# Redesigning a nanobody against a BMC domain-containing protein

The target, a bacterial BMC domain-containing protein: MIELTSIAKGIYATDMMIKAANIEVVSATPVCPGKYIAIIQGDVAAVESSINAGVRASEEYLVDSFILANVHPAVFPAITATTLPDGSGALGVMESFSMASMIMAADAALKTAEIQALELRLGSGLGGKAYFTFTGDVAAVNEAVEAGKVMAMEKGLLVDVAIMPSPAKKLWQALF

The starting nanobody, numbered sequentially rather than by an antibody scheme: EVQLVESGGGLVQAGGSLRLSCVASGITLGEWATAWYRQPPGNERDWVATIYDDKTVYADSVKGRFTVSRDNAKNTLYLQMNSLEPEDTATYYCWDRGNEIWGQGTLVTVSS

Here is the predicted structure of the unmutated complex.
Amino acid sequence: MIELTSIAKGIYATDMMIKAANIEVVSATPVCPGKYIAIIQGDVAAVESSINAGVRASEEYLVDSFILANVHPAVFPAITATTLPDGSGALGVMESFSMASMIMAADAALKTAEIQALELRLGSGLGGKAYFTFTGDVAAVNEAVEAGKVMAMEKGLLVDVAIMPSPAKKLWQALF
Amino acid sequence: EVQLVESGGGLVQAGGSLRLSCVASGITLGEWATAWYRQPPGNERDWVATIYDDKTVYADSVKGRFTVSRDNAKNTLYLQMNSLEPEDTATYYCWDRGNEIWGQGTLVTVSS
Repeated sequence: MIELTSIAKGIYATDMMIKAANIEVVSATPVCPGKYIAIIQGDVAAVESSINAGVRASEEYLVDSFILANVHPAVFPAITATTLPDGSGALGVMESFSMASMIMAADAALKTAEIQALELRLGSGLGGKAYFTFTGDVAAVNEAVEAGKVMAMEKGLLVDVAIMPSPAKKLWQALF
Repeated sequence: EVQLVESGGGLVQAGGSLRLSCVASGITLGEWATAWYRQPPGNERDWVATIYDDKTVYADSVKGRFTVSRDNAKNTLYLQMNSLEPEDTATYYCWDRGNEIWGQGTLVTVSS
């Protein structure tokens, strides 16, 4: 992922990333307030080459870049779409000021606990924040939250967490 | 065969200590998380402790009393349990996230 303070430079940097190696674009979009993100996936070497090209093309507008190796496969669908829950489990929510820390926390949660990712929202309409929603057994949701907190707390950017062991049926209907 | 085998459970008095082991065979521990869960008699399974990427996390109820560790050379997960309380009475299970398998469990009974 790369994050920039310029939309025009962000679009240009994304083109350079696409041309540098065989990668897939997961997301490439403006985010509030006035920033741009580009998220790619592929082989580790391809991702490294593309991110390096994107960082160089970003120049002084680069806010952040990061590479996460062997990302849990469920992270990518959660970024692009909302998964519908069956409504039978606990609900977990994590919120962070940093899109990078939220992705790292979501990956850690999915790699540690038997949970289903529902939504990983990055910056759009959120004042530059991100959140991750997930479901599973209460024990699994508790484990996921603690694992994700460790990753988010390393960056000091966690806003809040919520665990609902038995969410109301109307809540499931309102959110998904 | 792929399996996790827990050992080290037993009867202990309150305030005592036990060390649980979970030996993996047919798989390699280490890439994803490995965890201890427990199921108290007649209750739902609870999460206890997890090790992932050399980091450890604990449920609030055991923090400061229990320590999880992993020896990758021996393909073994450990749980050191100190200052045991009657509420710690449960069957303790080893869980490997990467291979999505559970052990058979080892019973820990803490008497008052």

All structures and binding effects here were predicted, not measured, and could be mistaken.

## 1. E31L

The verdict on E31L was a large predicted loss of binding. The binder's E31, in CDR1, had only grazed the target's N70, yet the leucine mutant could not be placed reliably on the target. So faint a contact did not explain the loss.

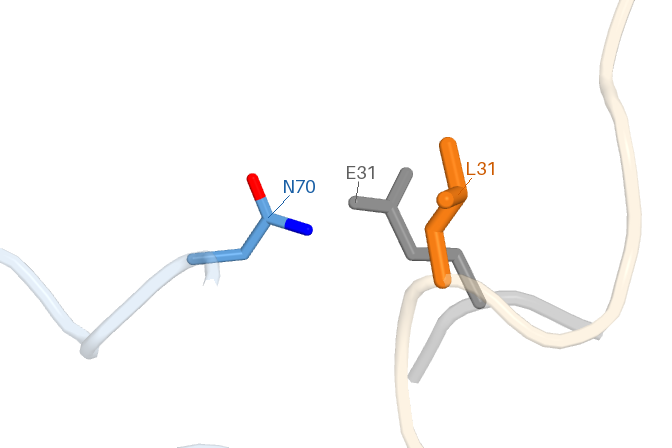
E31L near the target's N70, with the old side chain in gray, the new one in orange and target residues in blue. The close-ups each come from a single predicted structure, whose polar contacts are dashed; the text goes by what most predictions agree on, which may be fewer bonds.

## 2. A35H/R97N

I'd call A35H/R97N a heavy loser for predicted binding, with no dependable pose. In CDR1, A35 had just brushed the target's E143. In CDR3, R97 had lain along target residues K111, T112 and A113, hydrogen-bonding to the backbone of L110 and A113. Histidine may have crowded the first site, or asparagine may have been too short for the second.

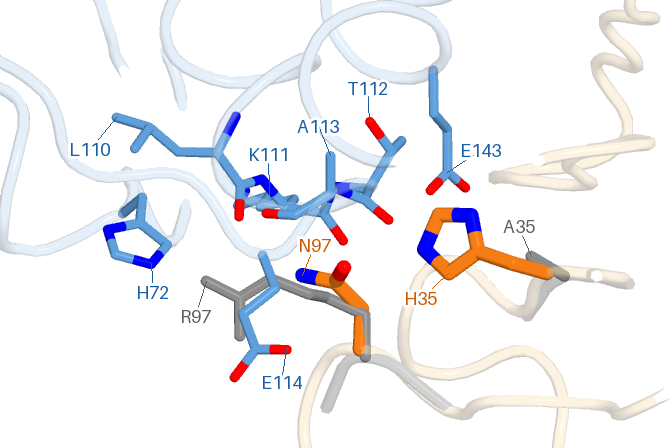
A35H/R97N laid onto the earlier pose, with target residues L110 to E114 and E143.

## 3. Y52W/W95R

For Y52W/W95R, predicted affinity fell far below that of the working design. Y52, in CDR2, had rested against the target's A108, K111 and T112, and W95, in CDR3, against its E114. Arginine might seem a natural partner for that glutamate, but no convincing complex emerged. Either the added bulk at 52 or the lost ring at 95 could have been responsible.

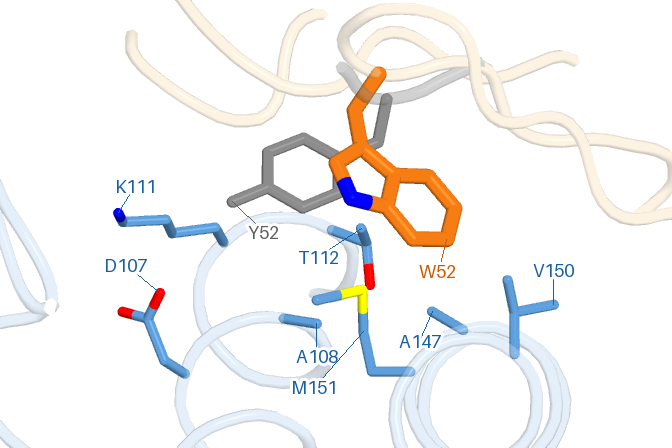
Y52W laid onto the earlier pose, near the target's A108, K111 and T112.

## 4. A33Q/A35R

A33Q/A35R was strongly unfavorable for modelled binding and left the pose uncertain. The binder's A33 had touched the target's T112 and made a backbone-to-backbone hydrogen bond with K111, while A35 sat at the edge of E143. Backbones that close leave little space, so two long side chains may not have fitted.

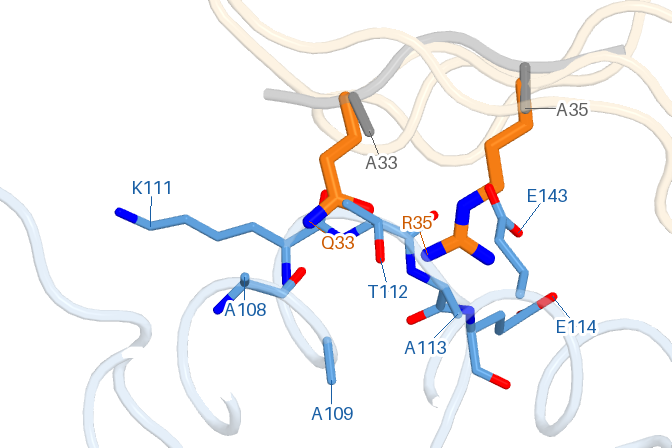
A33Q/A35R laid onto the earlier pose, with the target's K111, T112 and E143.

## 5. A35K

The prediction for A35K alone was severe destabilization of binding. Alanine had made only glancing contact with the target's E143, and lysine could in principle have formed a salt bridge there. Instead, the mutant had no trustworthy pose. E143 already hydrogen-bonded to the binder's Y37 and T50, and a long side chain may have disturbed that arrangement.

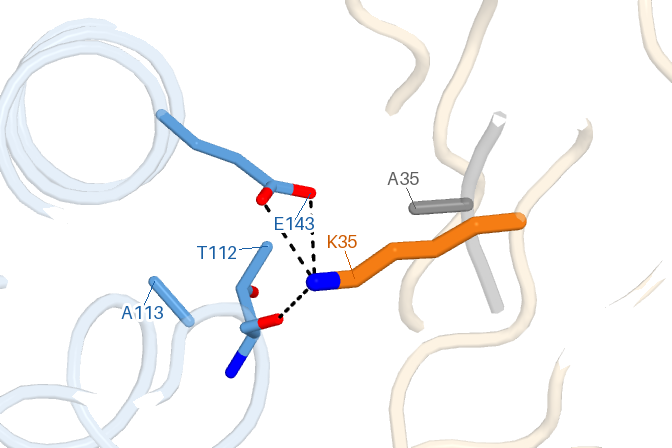
A35K beside the target's T112, A113 and E143.

## 6. Y52L/R97S

I'd count Y52L/R97S as a major loser in the predictions. Leucine replaced the ring lying against the target's A108, K111 and T112, and serine replaced the arginine that reached the backbone of L110 and A113. No reliable pose remained. Serine lacks arginine's length and charge, a plausible cause, though this mutant did not separate the two changes.

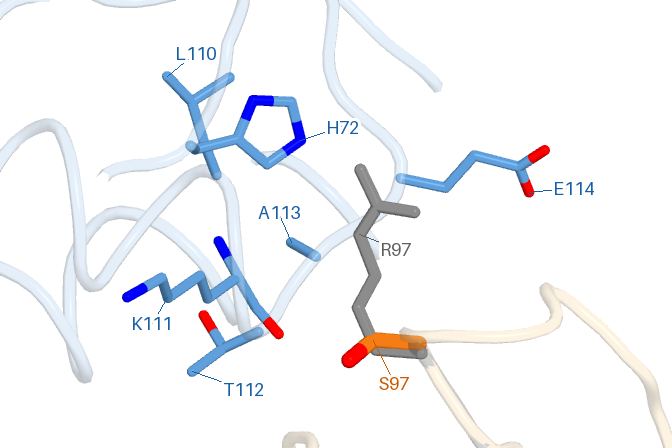
R97S laid onto the earlier pose, with the target's H72 and L110 to E114.

## 7. Y52E

With Y52E, computed affinity dropped sharply, and the binder's position became unclear. Tyrosine had covered the target's A108, K111 and T112. Although K111 is positively charged, its long hydrocarbon stem and the neighboring methyl groups offer a greasy surface, which probably suited a carboxylate poorly.

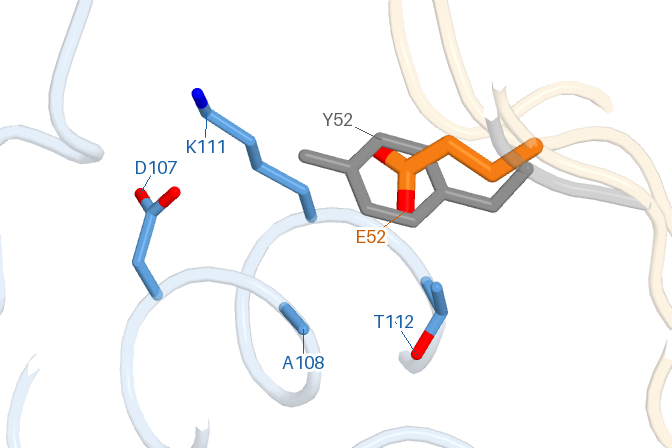
Y52E laid onto the earlier pose, near the target's D107, A108, K111 and T112.

## 8. E31S/T50I

E31S/T50I was highly unfavorable for predicted binding and gave no credible complex. E31 had scarcely met the target's N70, whereas T50, in CDR2, had touched T112 and hydrogen-bonded to E143. Isoleucine has no hydroxyl to make that bond. Still, changing position 31 alone had already been costly, so T50I could not take all the blame.

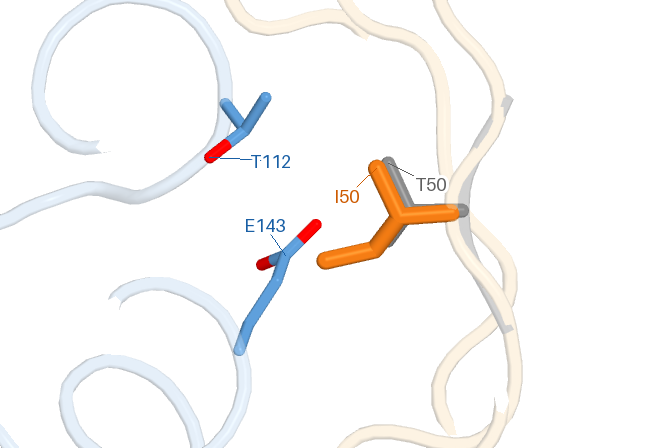
T50I laid onto the earlier pose, between the target's T112 and E143.

## 9. W32Y/Y52I

W32Y/Y52I came out as stabilizing for predicted binding and became the working design. In CDR1, Y32 kept the tryptophan's contacts with the target's H72 and K111. I52 still met K111 and T112 but no longer A108, and the binder's T50 lost touch with T112. Smaller side chains may have let the loops sit more comfortably, but the contacts showed no obvious gain, and neither change could be credited alone.

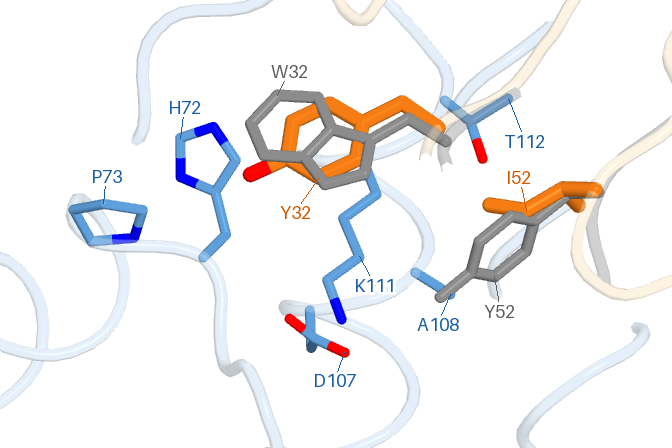
W32Y/Y52I with the target's H72, A108, K111 and T112.

## 10. I52V

I'd call I52V a big loser for modelled binding. Isoleucine had leaned on the target's K111 and T112, and removing a single carbon left no convincing pose. Valine is also hydrophobic and branched, so it may simply have been too short to fill the space.

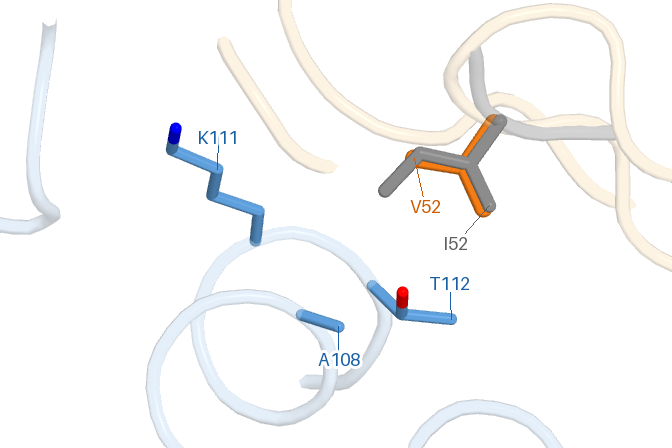
I52V facing the target's A108, K111 and T112.

## 11. K55Y

For K55Y, expected affinity fell steeply, and the complex could not be modelled with confidence. In CDR2, K55 had stretched across the target's V150 and M151 to form a salt bridge with E154. Tyrosine could offer a nonpolar surface but no positive charge, and lysine's flexible stem and charged tip probably suited this helix better.

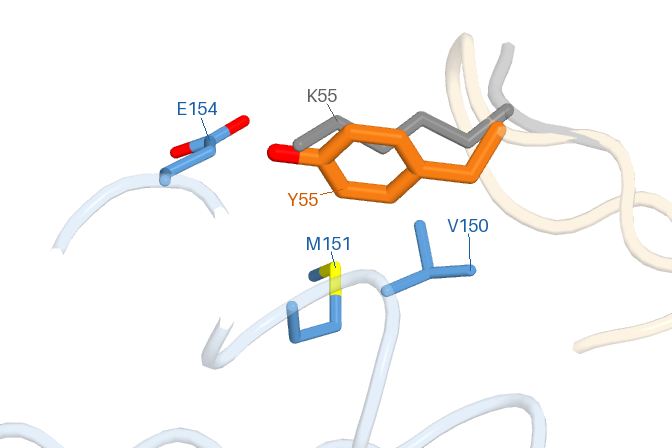
K55Y laid onto the earlier pose, with the target's V150, M151 and E154.

## 12. D53E

D53E was favorable for predicted binding and joined W32Y/Y52I in the working design. At this CDR2 position, glutamate only skimmed the target's M151, just as aspartate had. Elsewhere, the binder's E100 was no longer close to the target's E114. Easing that repulsion may have helped, though the local contacts did not explain the gain.

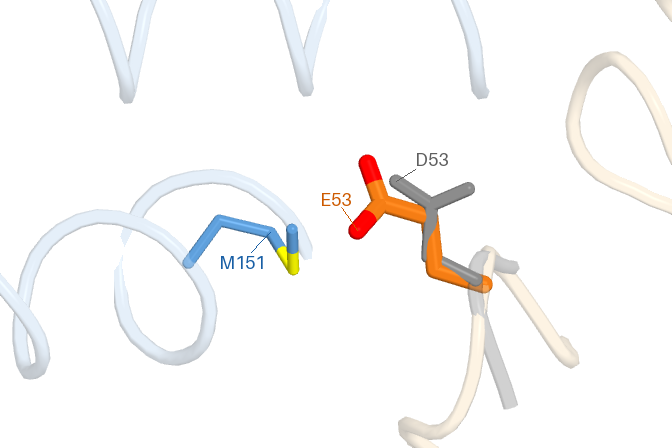
D53E next to the target's M151.

## 13. Y32Q/T50H

The computed verdict on Y32Q/T50H was strongly destabilizing, with no settled pose. Glutamine removed the aromatic ring that had lain against the target's H72 and K111. Histidine put a bulky ring where threonine's small hydroxyl had bonded to E143. Either change could have upset the fit.

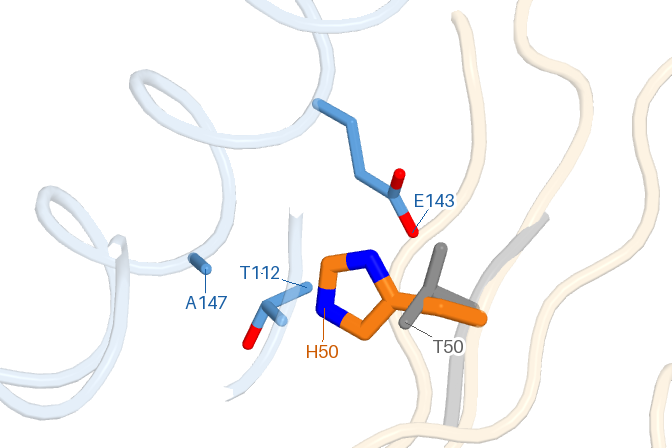
T50H among the target's T112, E143 and A147.

## 14. A35K

On the updated working design, I'd again call A35K a heavy loser for predicted binding. Alanine had still only brushed the target's E143, and lysine again yielded no dependable complex. The same result in two backgrounds suggested a lack of room, whatever the appeal of an opposite charge.

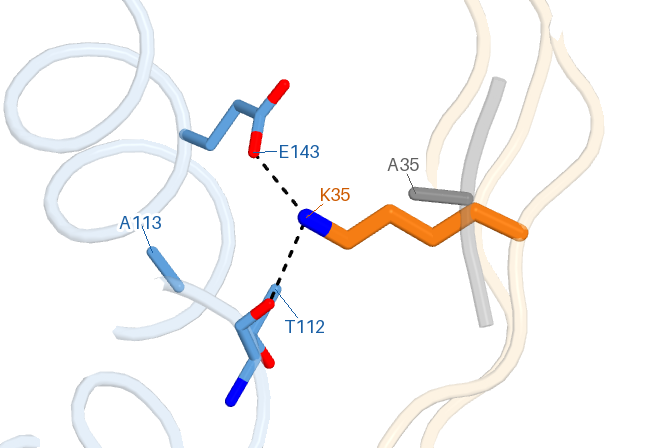
A35K in the updated design, near the target's T112, A113 and E143.

## 15. A33G/R97K

For A33G/R97K, predicted affinity rose, and both changes were carried forward. G33 kept the backbone hydrogen bond to the target's K111 but gave up contact with T112. K97 stayed against K111 and T112, while losing the arginine's contact with A113 and its bonds to the L110 and A113 backbone.

Meanwhile, the binder's W95 gained a hydrogen bond to the backbone of the target's T112, and Y37, in the framework, reached the target's A140. Slimmer side chains may have let these neighbors settle closer, though neither change was tested alone.

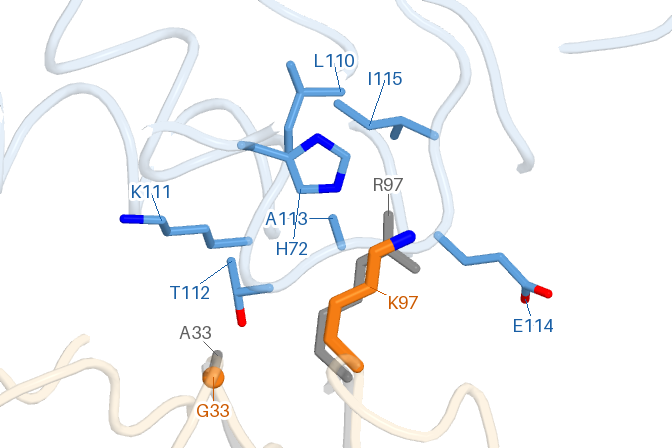
A33G/R97K with the target's H72 and L110 to I115.

## 16. I52L

I52L was about neutral for predicted binding, so isoleucine stayed. By now I52 lay against the target's A108 and K111, and leucine kept A108 while trading K111 for M151. The binder's R45 also gained a salt bridge with the target's D137, and V57 reached the target's A147, with no net benefit. Leucine's acceptability here hinted that R97S had been the problem in Y52L/R97S, although the background differed.

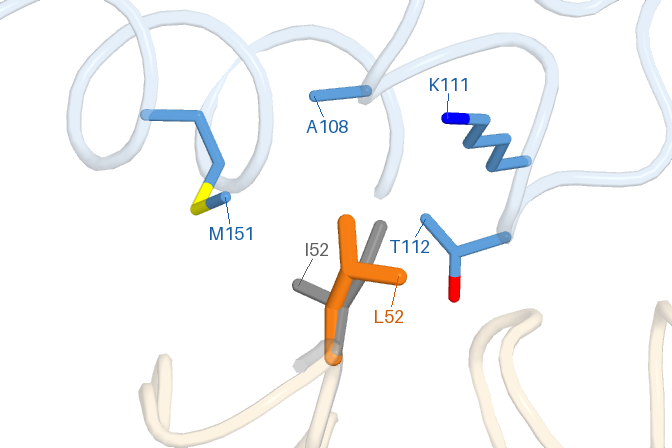
I52L among the target's A108, K111, T112 and M151.

## What the predictions favor for this target

The best design carried W32Y/A33G/Y52I/D53E/R97K: EVQLVESGGGLVQAGGSLRLSCVASGITLGEYGTAWYRQPPGNERDWVATIIEDKTVYADSVKGRFTVSRDNAKNTLYLQMNSLEPEDTATYYCWDKGNEIWGQGTLVTVSS

It was predicted to bind far better than the starting nanobody, with moderate confidence in the modelled interface.

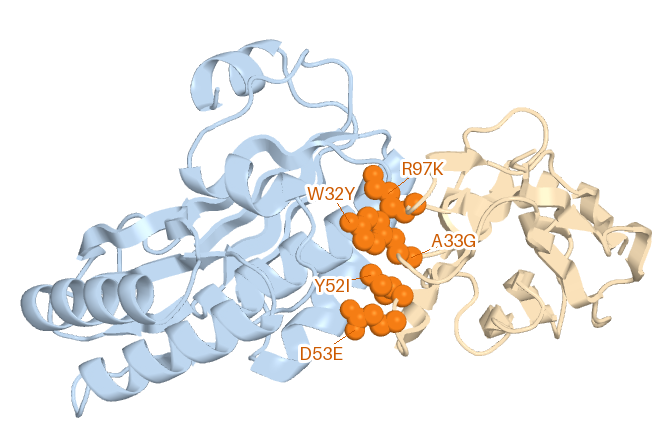
The final complex, with the target in pale blue, the binder in pale orange and the changed side chains as orange spheres.

Around the target's K111 and T112, the predictions favored a close fit. The binder had an aromatic ring at 32 against H72 and K111, a tiny residue at 33 bonding to the K111 backbone, and a long, positive side chain at 97. W95 lay against the target's E114 and bonded to the T112 backbone. Position 52 suited a medium-sized hydrophobic residue, either isoleucine or leucine.

Along the target's helix from A139 to E154, the binder's Y37 and T50 supplied hydroxyls to E143, W47 covered A139, E143 and E146, and V57 met E146 and V150. K55 crossed V150 and M151 to pair with E154. Y37, W47 and V57 were never varied, so their roles were inferred from contacts alone. At the rim, the predictions preferred glutamate to aspartate at binder position 53, and to leucine at 31.

The predictions argued against lysine at binder position 35, valine or glutamate at 52, and tyrosine at 55. More tentatively, since these came only in paired changes, they disfavored bulk at 33, short side chains at 97 and replacing T50 or W95. A nearby opposite charge on the target was not, by itself, a good reason to add a charged residue.